# Editing a minibinder against a DUF2726 domain-containing protein

The surface this binder covers is built mostly from helices and loops, with a patch of nonpolar side chains bordered by charged ones, many of them acidic. It belongs to a DUF2726 domain-containing protein from Gammaproteobacteria, and the sequence shown may be just one domain of that protein.

Target sequence: MSELVNYSTIGILGAGALFALYKAFKKTPPLSSEENKNEGQVQCTTFLKRALPEEESEKKLYLAVLDQLGECFQVQFGTCISTVLTPVGNAKMPDLAIDILLVDPSDLTPKLAVLLTAGGRVWLNSGSKQLEAAKALGECGIPVISMPKQEFYRSDKLISEILDALEPPAKRKEFFEQVRESIETGA

Starting binder, 65 residues: DLKEIREMFREAKKKYNPKDLRDLKKKGKKILKNSKDPKEKKEAIKLLIEIIIRLWQIEEEEKKQ

A model of the two together, with the target as the first chain:
């Protein structure tokens, strides 16, 4: 099945990233749904399928990240923040979807989130909720990159920013090393 | 070149000092920025991710003390 509407021939999707996503589900498409598609289901009147992601700016971001990092990370789009955070006590859960989430495929832990912001007036109206979500994610050890929606993403800068954000805080590590060295030398 | 990147991969797996790993990361980022060969760029990205994973492993080991 050259597979549906969701396939584009864009090179970043032809490779193992889509295959890895399907492997993460551990399922072929349900057999009954394929049979139903072939013979009787001309259209669904209750629900319509949509691409994941559907919006062009989101699609371009997802495809750029998938092309560059999909061999090393599970790349998820639209993950609800409630699936990666658990509230402690009475903490209120932010009600947001994470645009891009990088997950370590070996232990399935979240490693980095990308949040798309809107420029101008839309950003001002929604920015405080995204800042709250970014703070919550960061406090749990999930770094966040916020960037505006764009028609084009510069892959080299995007990947460099992601790789820098994935690194543990260098200043915290340098501080502990400086303190330990000072103690060992009796300074 | 691909041979240099593979040697850097082997170094990344052996190093236990975060400073040495960050120095190796800087070399890998230079290759990524300057290379015109897509194979070199792809391998440089894999190297950089391996270094980052090693840095996290070191931090996790320190936290368990």
């Amino acid at each position: 099945m050259s597979e549906l509407v969701n396939y584009s021939t864009i090179g970043i999707l032809g490779a193992g990233a889509l295959f890895a996503l399907y492997k993460a589900f551990k399922k072929t498409p349900p057999l009954s749904s394929e049979e139903n598609k072939n013979e009787g289901q001309v259209q669904c009147t209750t629900f319509l399928k949509r691409a994941l992601p559907e919006e062009e700016s989101e699609k371009k971001l997802y495809l750029a990240v998938l092309d560059q990092l999909g061999e090393c990370f599970q790349v998820q789009f639209g993950t609800c923040i409630s699936t990666v955070l658990t509230p402690v006590g009475n903490a209120k859960m932010p009600d947001l979807a994470i645009d891009i989430l990088l997950v370590d495929p070996s232990d399935l832990t979240p490693k980095l989130a990308v949040l798309l912001t809107a420029g101008g007036r839309v950003w001002l109206n929604s920015g405080s909720k995204q800042l709250e979500a970014a703070k919550a994610l960061g406090e749990c050890g999930i770094p966040v990159i916020s960037m505006p929606k764009q028609e084009f993403y510069r892959s080299d800068k995007l990947i460099s920013e992601i790789l820098d954000a994935l690194e543990p805080p260098a200043k915290r590590k340098e501080f502990f090393e400086q303190v330990r060295e000072s103690i060992e030398t009796g300074a | 070149d691909l041979k240099e990147i593979r040697e850097m991969f082997r170094e990344a797996k052996k190093k236990y000092n975060p400073k040495d790993l960050r120095d190796l990361k800087k070399k890998g980022k230079k290759i990524l920025k300057n290379s015109k060969d897509p194979k070199e760029k792809k391998e440089a990205i894999k190297l950089l991710i391996e270094i980052i994973i090693r840095l996290w492993q070191i931090e996790e080991e320190e936290k368990k003390q």

The binder meets the target with its second and third helices. Each design is made from the current lead, the best design so far, and compared with it. All structures and outcomes here come from computational prediction, and none has been confirmed by experiment.

## I45Y

Binder I45, on helix 3, rests against target Q68 and I159. What happens when a larger, aromatic tyrosine takes its place?

Result: The design is predicted to bind more weakly, and the starting binder remains the lead. The complex cannot be modelled with confidence, so the new contacts are unknown. The site may prefer the shape of isoleucine.

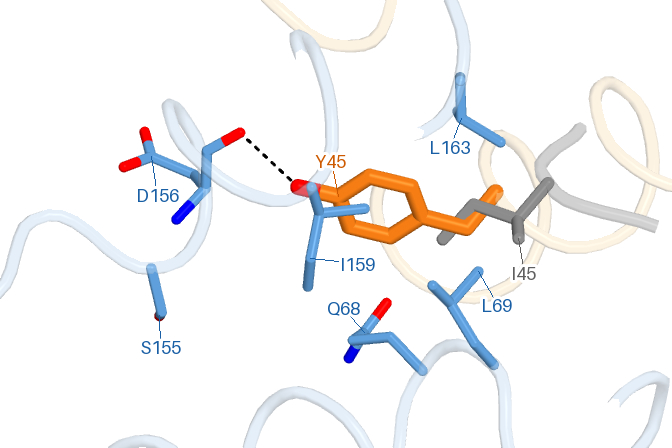
Close-up of I45Y, with the old side chain in gray, the new one in orange and target residues, including Q68, I159 and L163, in blue. In every panel, a dashed line is a polar contact in that particular model; the text follows the consensus of the predictions, so the two can differ.

## I45L

Leucine has the same size as isoleucine but branches one carbon farther from the backbone. Can it stand in for binder I45 against target Q68 and I159?

Result: This design ranks lower, so I45 stays. No reliable placement emerges, but since size and hydrophobicity are preserved, the result suggests that side-chain shape matters here.

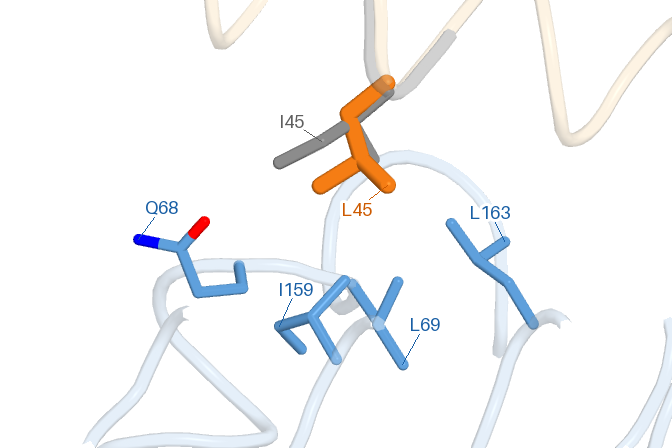
I45L beside target Q68, L69, I159 and L163.

## I52E+E59Y+E62K

On binder helix 3, I52 lies against target L163 and L166, E59 grazes target P168 and K173, and E62 forms a salt bridge with target K173. How does changing all three affect the design?

Result: The modelled interaction gets weaker, and the edits are dropped. The binding geometry is uncertain. A charge among the target's leucines could be costly, as could a lysine facing target K173, but neither effect is isolated.

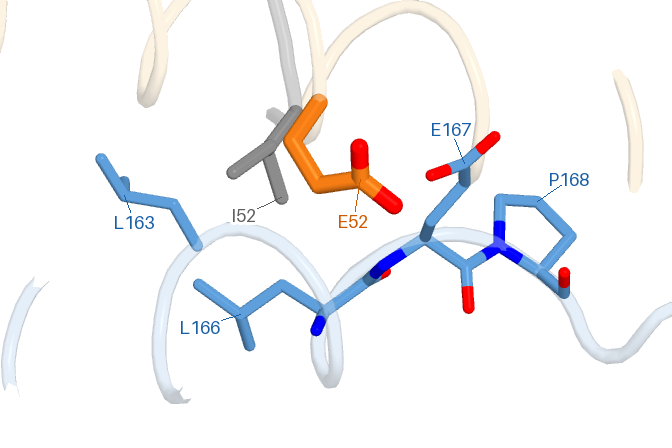
I52E with target L163, L166, E167 and P168.

## I45F

Phenylalanine offers an aromatic ring without tyrosine's hydroxyl. How does it fare where binder I45 meets target Q68 and I159?

Result: The edit is predicted to be deleterious and is not kept. Again there is no dependable model of the contacts. With tyrosine, leucine and phenylalanine all ranking lower, the site appears to favor isoleucine's particular branching.

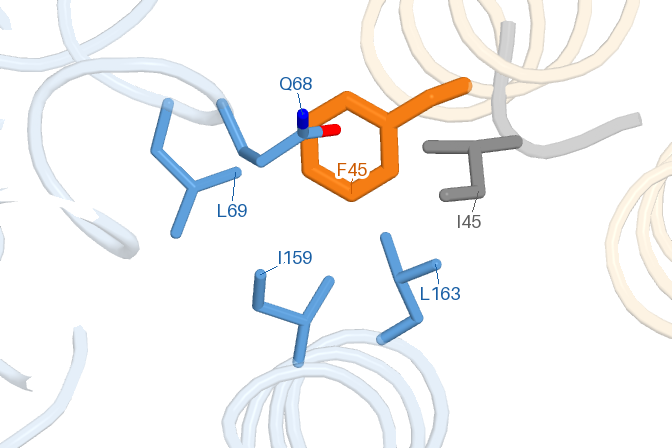
I45F near target Q68, L69, I159 and L163.

## L55R

Binder L55, on helix 3, leans on target E167 and P168. What does a positively charged arginine do beside that glutamate?

Result: The edit is predicted to be neutral, and the lead keeps L55. Binder R55 forms a salt bridge with target E167 and still touches P168, while binder R22 loses contact with target A170. Target E167 already pairs with binder R22 and K25, so another partner may add little.

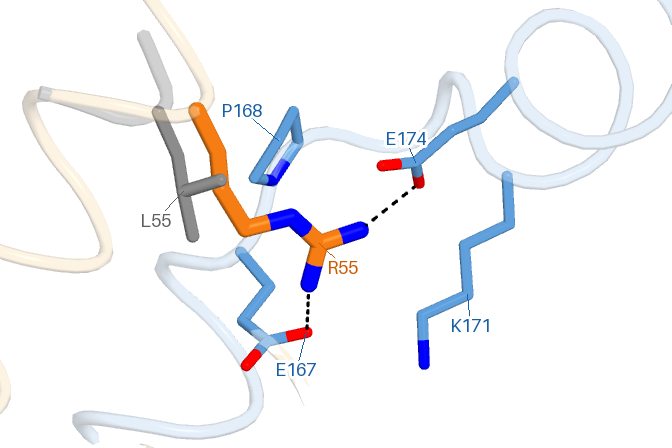
L55R with target E167, P168, K171 and E174.

## K42Q

Binder K42, early in helix 3, forms a salt bridge with target E71. What follows from exchanging it for an uncharged glutamine?

Result: The design is predicted to bind more tightly and becomes the current lead. Binder Q42 hydrogen-bonds to the backbone of target D67 and Q68, although binder R22 loses contact with target A170. These bonds to a relatively fixed backbone may be worth more than a salt bridge between flexible side chains.

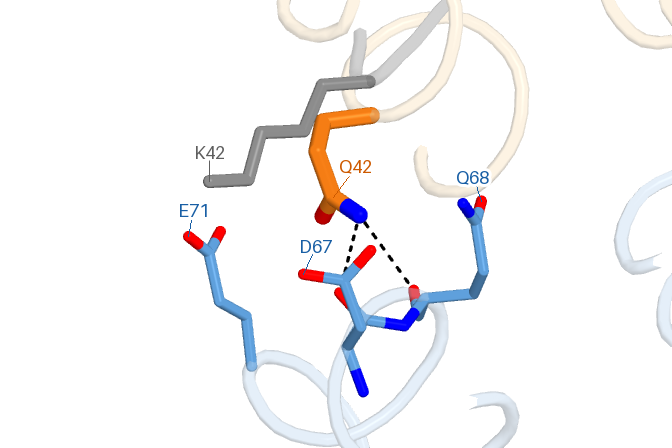
K42Q next to target D67, Q68 and E71.

## R22K+Q42G+E62D

In the current lead, binder R22 on helix 2 only brushes target E167 and A170. Binder Q42 bonds to the backbone of target D67 and Q68, and binder E62 has no consistent partner. What if all three side chains shrink?

Result: The design ranks far lower and is set aside. Its position on the target is unresolved. Glycine cannot make glutamine's side-chain hydrogen bonds and tends to destabilize helices, which makes Q42G a plausible cause, though the other edits may contribute.

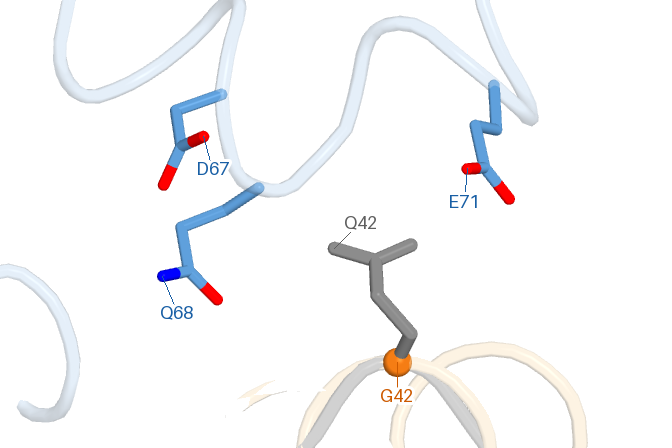
Q42G, with the variant laid onto the earlier design's pose, beside target D67, Q68 and E71.

## Q42N

Asparagine carries the same amide as glutamine on a chain one carbon shorter. Can it replace binder Q42 at the backbone of target D67 and Q68?

Result: The modelled interaction gets much weaker, so Q42 is retained. Without a trustworthy structure the reason is an inference. Reach may matter, since designs with the longer lysine or glutamine fare better than those with asparagine or glycine. The shorter pair also suit helices less well.

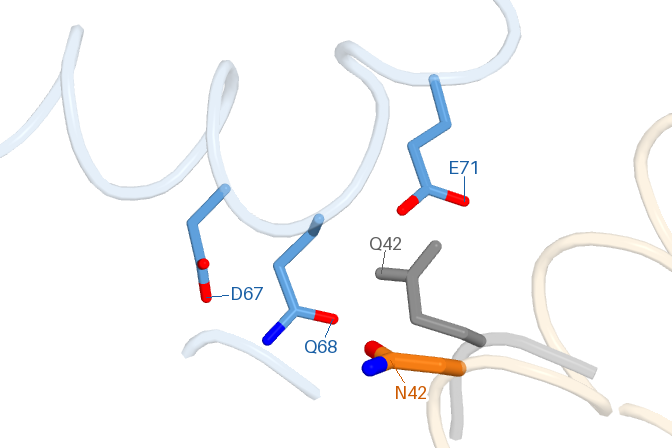
Q42N with target D67, Q68 and E71.

## I53R

Binder I53, on helix 3, makes no lasting contact with the target. What happens with a long, positively charged arginine here?

Result: The design is predicted to bind much more tightly and takes over as the current lead. Binder R53 forms a salt bridge with target D104. Binder R22 also gains contacts with target E167 and A170 and a hydrogen bond to the backbone of P168. Binder Q42 loses its bond to target D67, and binder W56 its contact with target E167. Arginine probably helps by reaching an acidic loop residue that isoleucine cannot pair with.

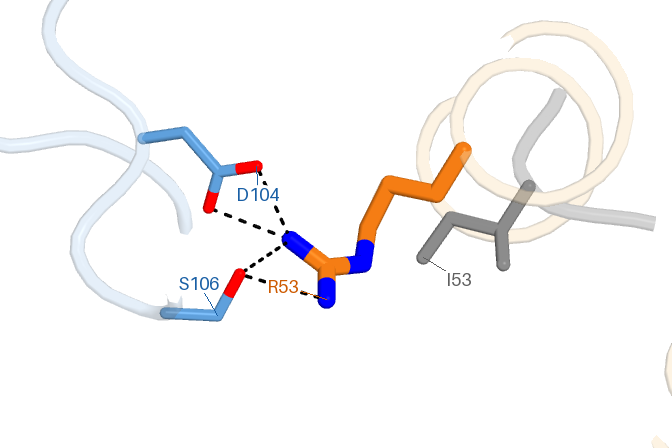
I53R with target D104 and S106.

## R53L

Binder R53 now pairs with target D104. How does a nonpolar leucine compare?

Result: The edit is predicted to be strongly deleterious, and R53 stays. Binder L53 nestles against target F73, D104 and K111, but the salt bridge is gone and the binder shifts. Binder W56 regains contact with target E167, while binder R22 loses its links to target E167 and P168. Both isoleucine and leucine trail arginine by far, suggesting that nonpolar contact cannot replace the charge pair.

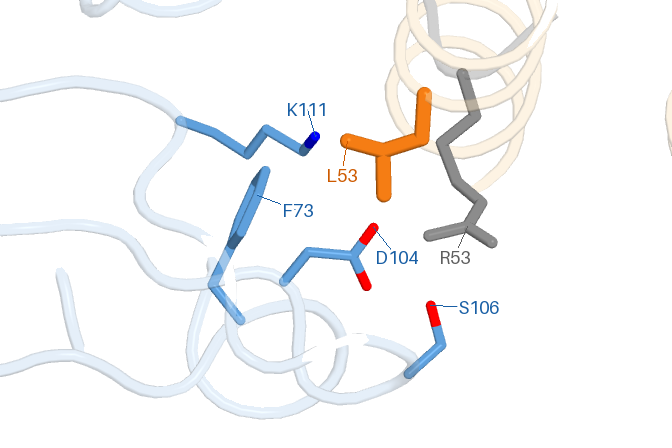
R53L among target F73, D104, S106 and K111.

## L32H

Binder L32, on helix 2, makes only glancing contact with target L163. What does histidine's polar ring change?

Result: The design ranks higher and is the new lead. Binder H32 settles against target D156 and I159, and binder K41 gains a salt bridge with target D156. Binder K46 loses its packing against target E71 and C72. The ring may suit this partly polar, partly nonpolar edge better than leucine does.

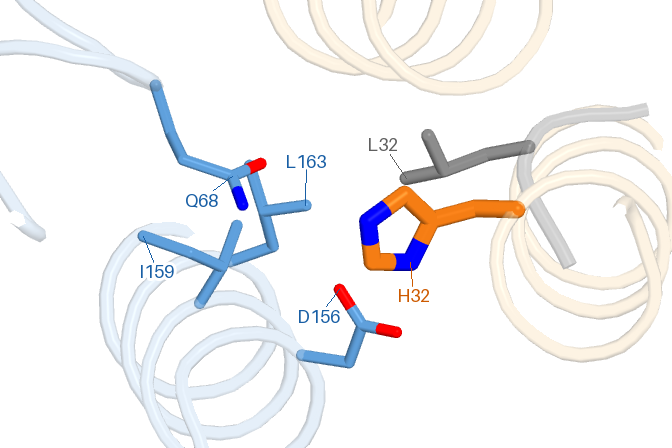
L32H with target Q68, D156, I159 and L163.

## I49M

Binder I49, in the middle of helix 3, sits against target C72 and F73. How does a longer, more flexible methionine fare?

Result: Predicted binding is about the same, and the edit is not carried forward. Binder M49 keeps both contacts and also reaches target L163 and L166. The cost of ordering a flexible side chain may offset the extra packing.

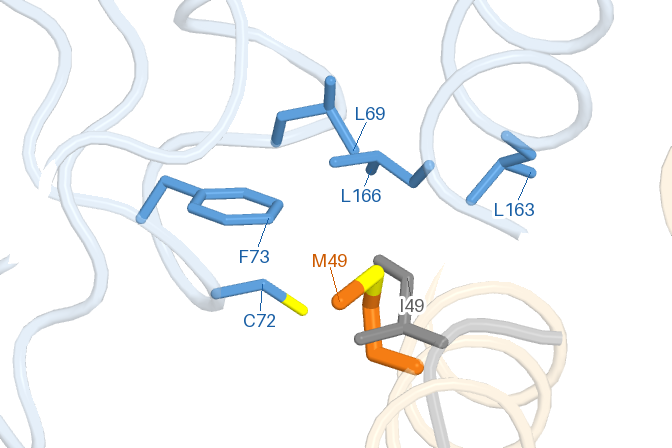
I49M among target L69, C72, F73, L163 and L166.

## I31V+L48I+I49V

Binder I31, on helix 2, has no stable target contact. On helix 3, binder L48 touches target L163, and binder I49 touches target C72 and F73. What do three conservative edits do together?

Result: The modelled interaction gets stronger, and all three enter the current lead. The edited positions keep the same partners, with V31 still having none. Elsewhere, binder K19 gains a salt bridge with target E181, and binder K46 regains packing against target E71. A subtle adjustment of the helices is possible, but the local contacts do not explain the gain, and no single edit can take the credit.

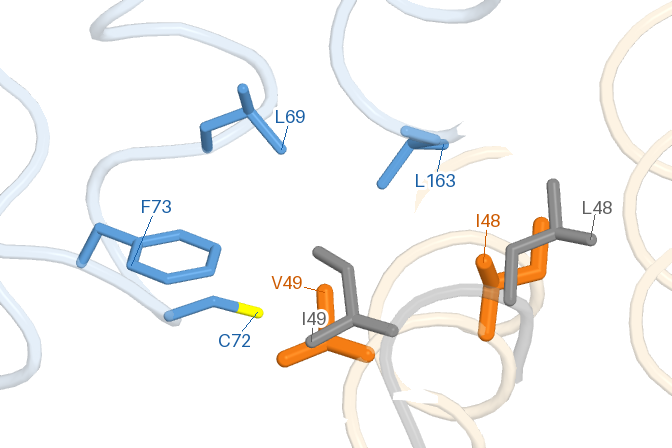
L48I+I49V with target L69, C72, F73 and L163.

## K41R

Binder K41, on helix 3, forms a salt bridge with target D156. Does it matter if arginine supplies the positive charge?

Result: The design ranks about level with the lead, which keeps K41. Binder R41 finds no steady partner, and binder H32 loses contact with target D156 and I159. A new hydrogen bond from binder K29 to the backbone of target S160 may partly compensate.

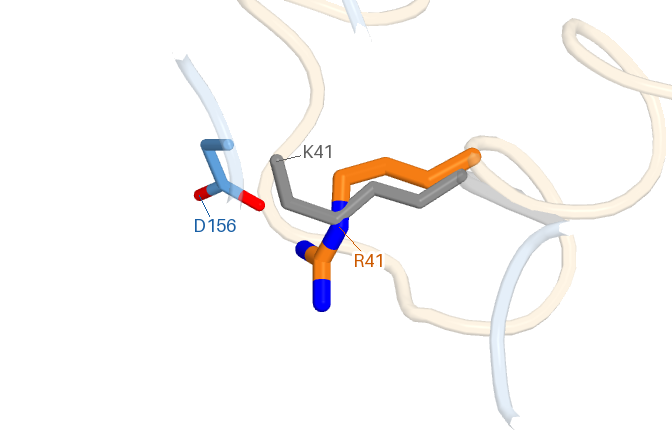
K41R and target D156.

## K46T

Binder K46, on helix 3, lies along target E71 and forms a salt bridge with it. What is the effect of a short, uncharged threonine?

Result: The modelled interaction is essentially unchanged, and K46 remains. Binder T46 just skims target C72, while binder Q42 picks up contact with target E71. The salt bridge seems dispensable.

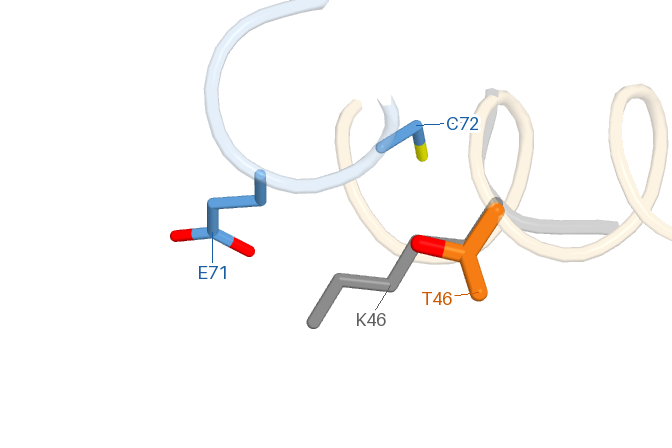
K46T beside target E71 and C72.

## K19E

Binder K19, near the start of helix 2, pairs with target E181. What happens when its charge is reversed?

Result: The reversal is predicted to be neutral and is not adopted. Binder E19 has no persistent target contact, and binder P18 loses touch with target E174. These peripheral contacts probably contribute little.

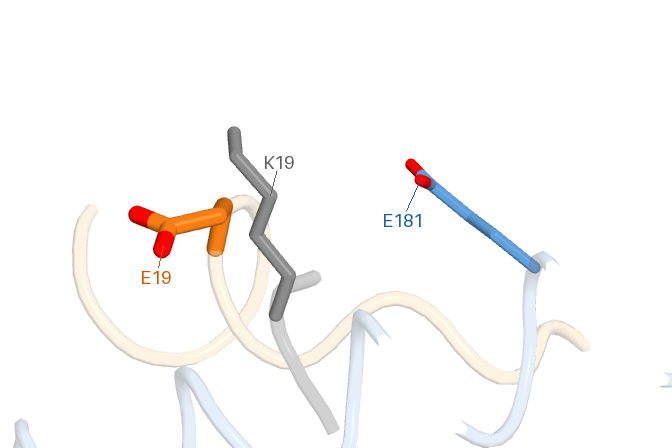
K19E and target E181.

## The design with I31V+L32H+K42Q+L48I+I49V+I53R

The best design overall carries these six edits. It ranks far higher than the starting binder, and its interface is predicted with confidence.

Final sequence: DLKEIREMFREAKKKYNPKDLRDLKKKGKKVHKNSKDPKEKQEAIKLIVEIIRRLWQIEEEEKKQ

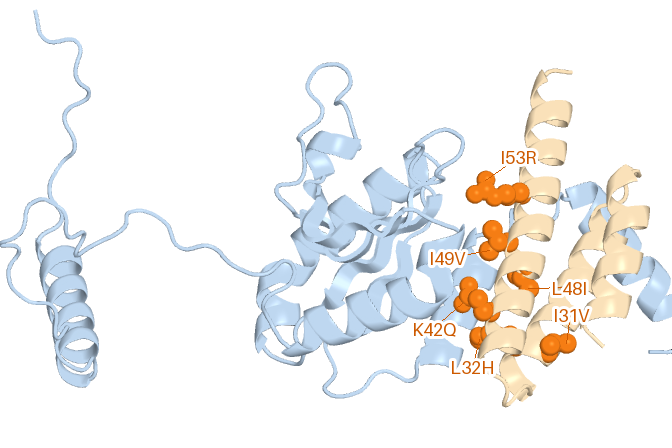
The whole final complex, with the target in pale blue, the binder in pale orange and the side chains that differ from the start as orange spheres.

## What this target wants from a binder

The predictions favor a nonpolar stripe on binder helix 3, made of I45, I48, V49, I52, L55 and W56, covering target C72, F73, I159, L163, L166 and P168. Position 45 prefers isoleucine among the residues tried. Position 49 is more tolerant, accepting methionine and, alongside two other edits, valine.

Around that stripe, they favor arginine at binder position 53 for target D104, glutamine at 42 for the backbone of target Q68, and histidine at 32 beside target D156 and I159. Binder R22, K25 and K29 supply positive charge to the patch of target D164, E167 and E174, though none is tested alone. The edits at binder positions 19, 41, 46 and 55 make little predicted difference, so a salt bridge in a model is not necessarily valuable.

The predictions disfavor leucine or the aromatic rings tried at binder position 45, a short side chain at 42 and a nonpolar one at 53. A negative charge at 52 is also suspect, although that evidence comes only from a combination of edits.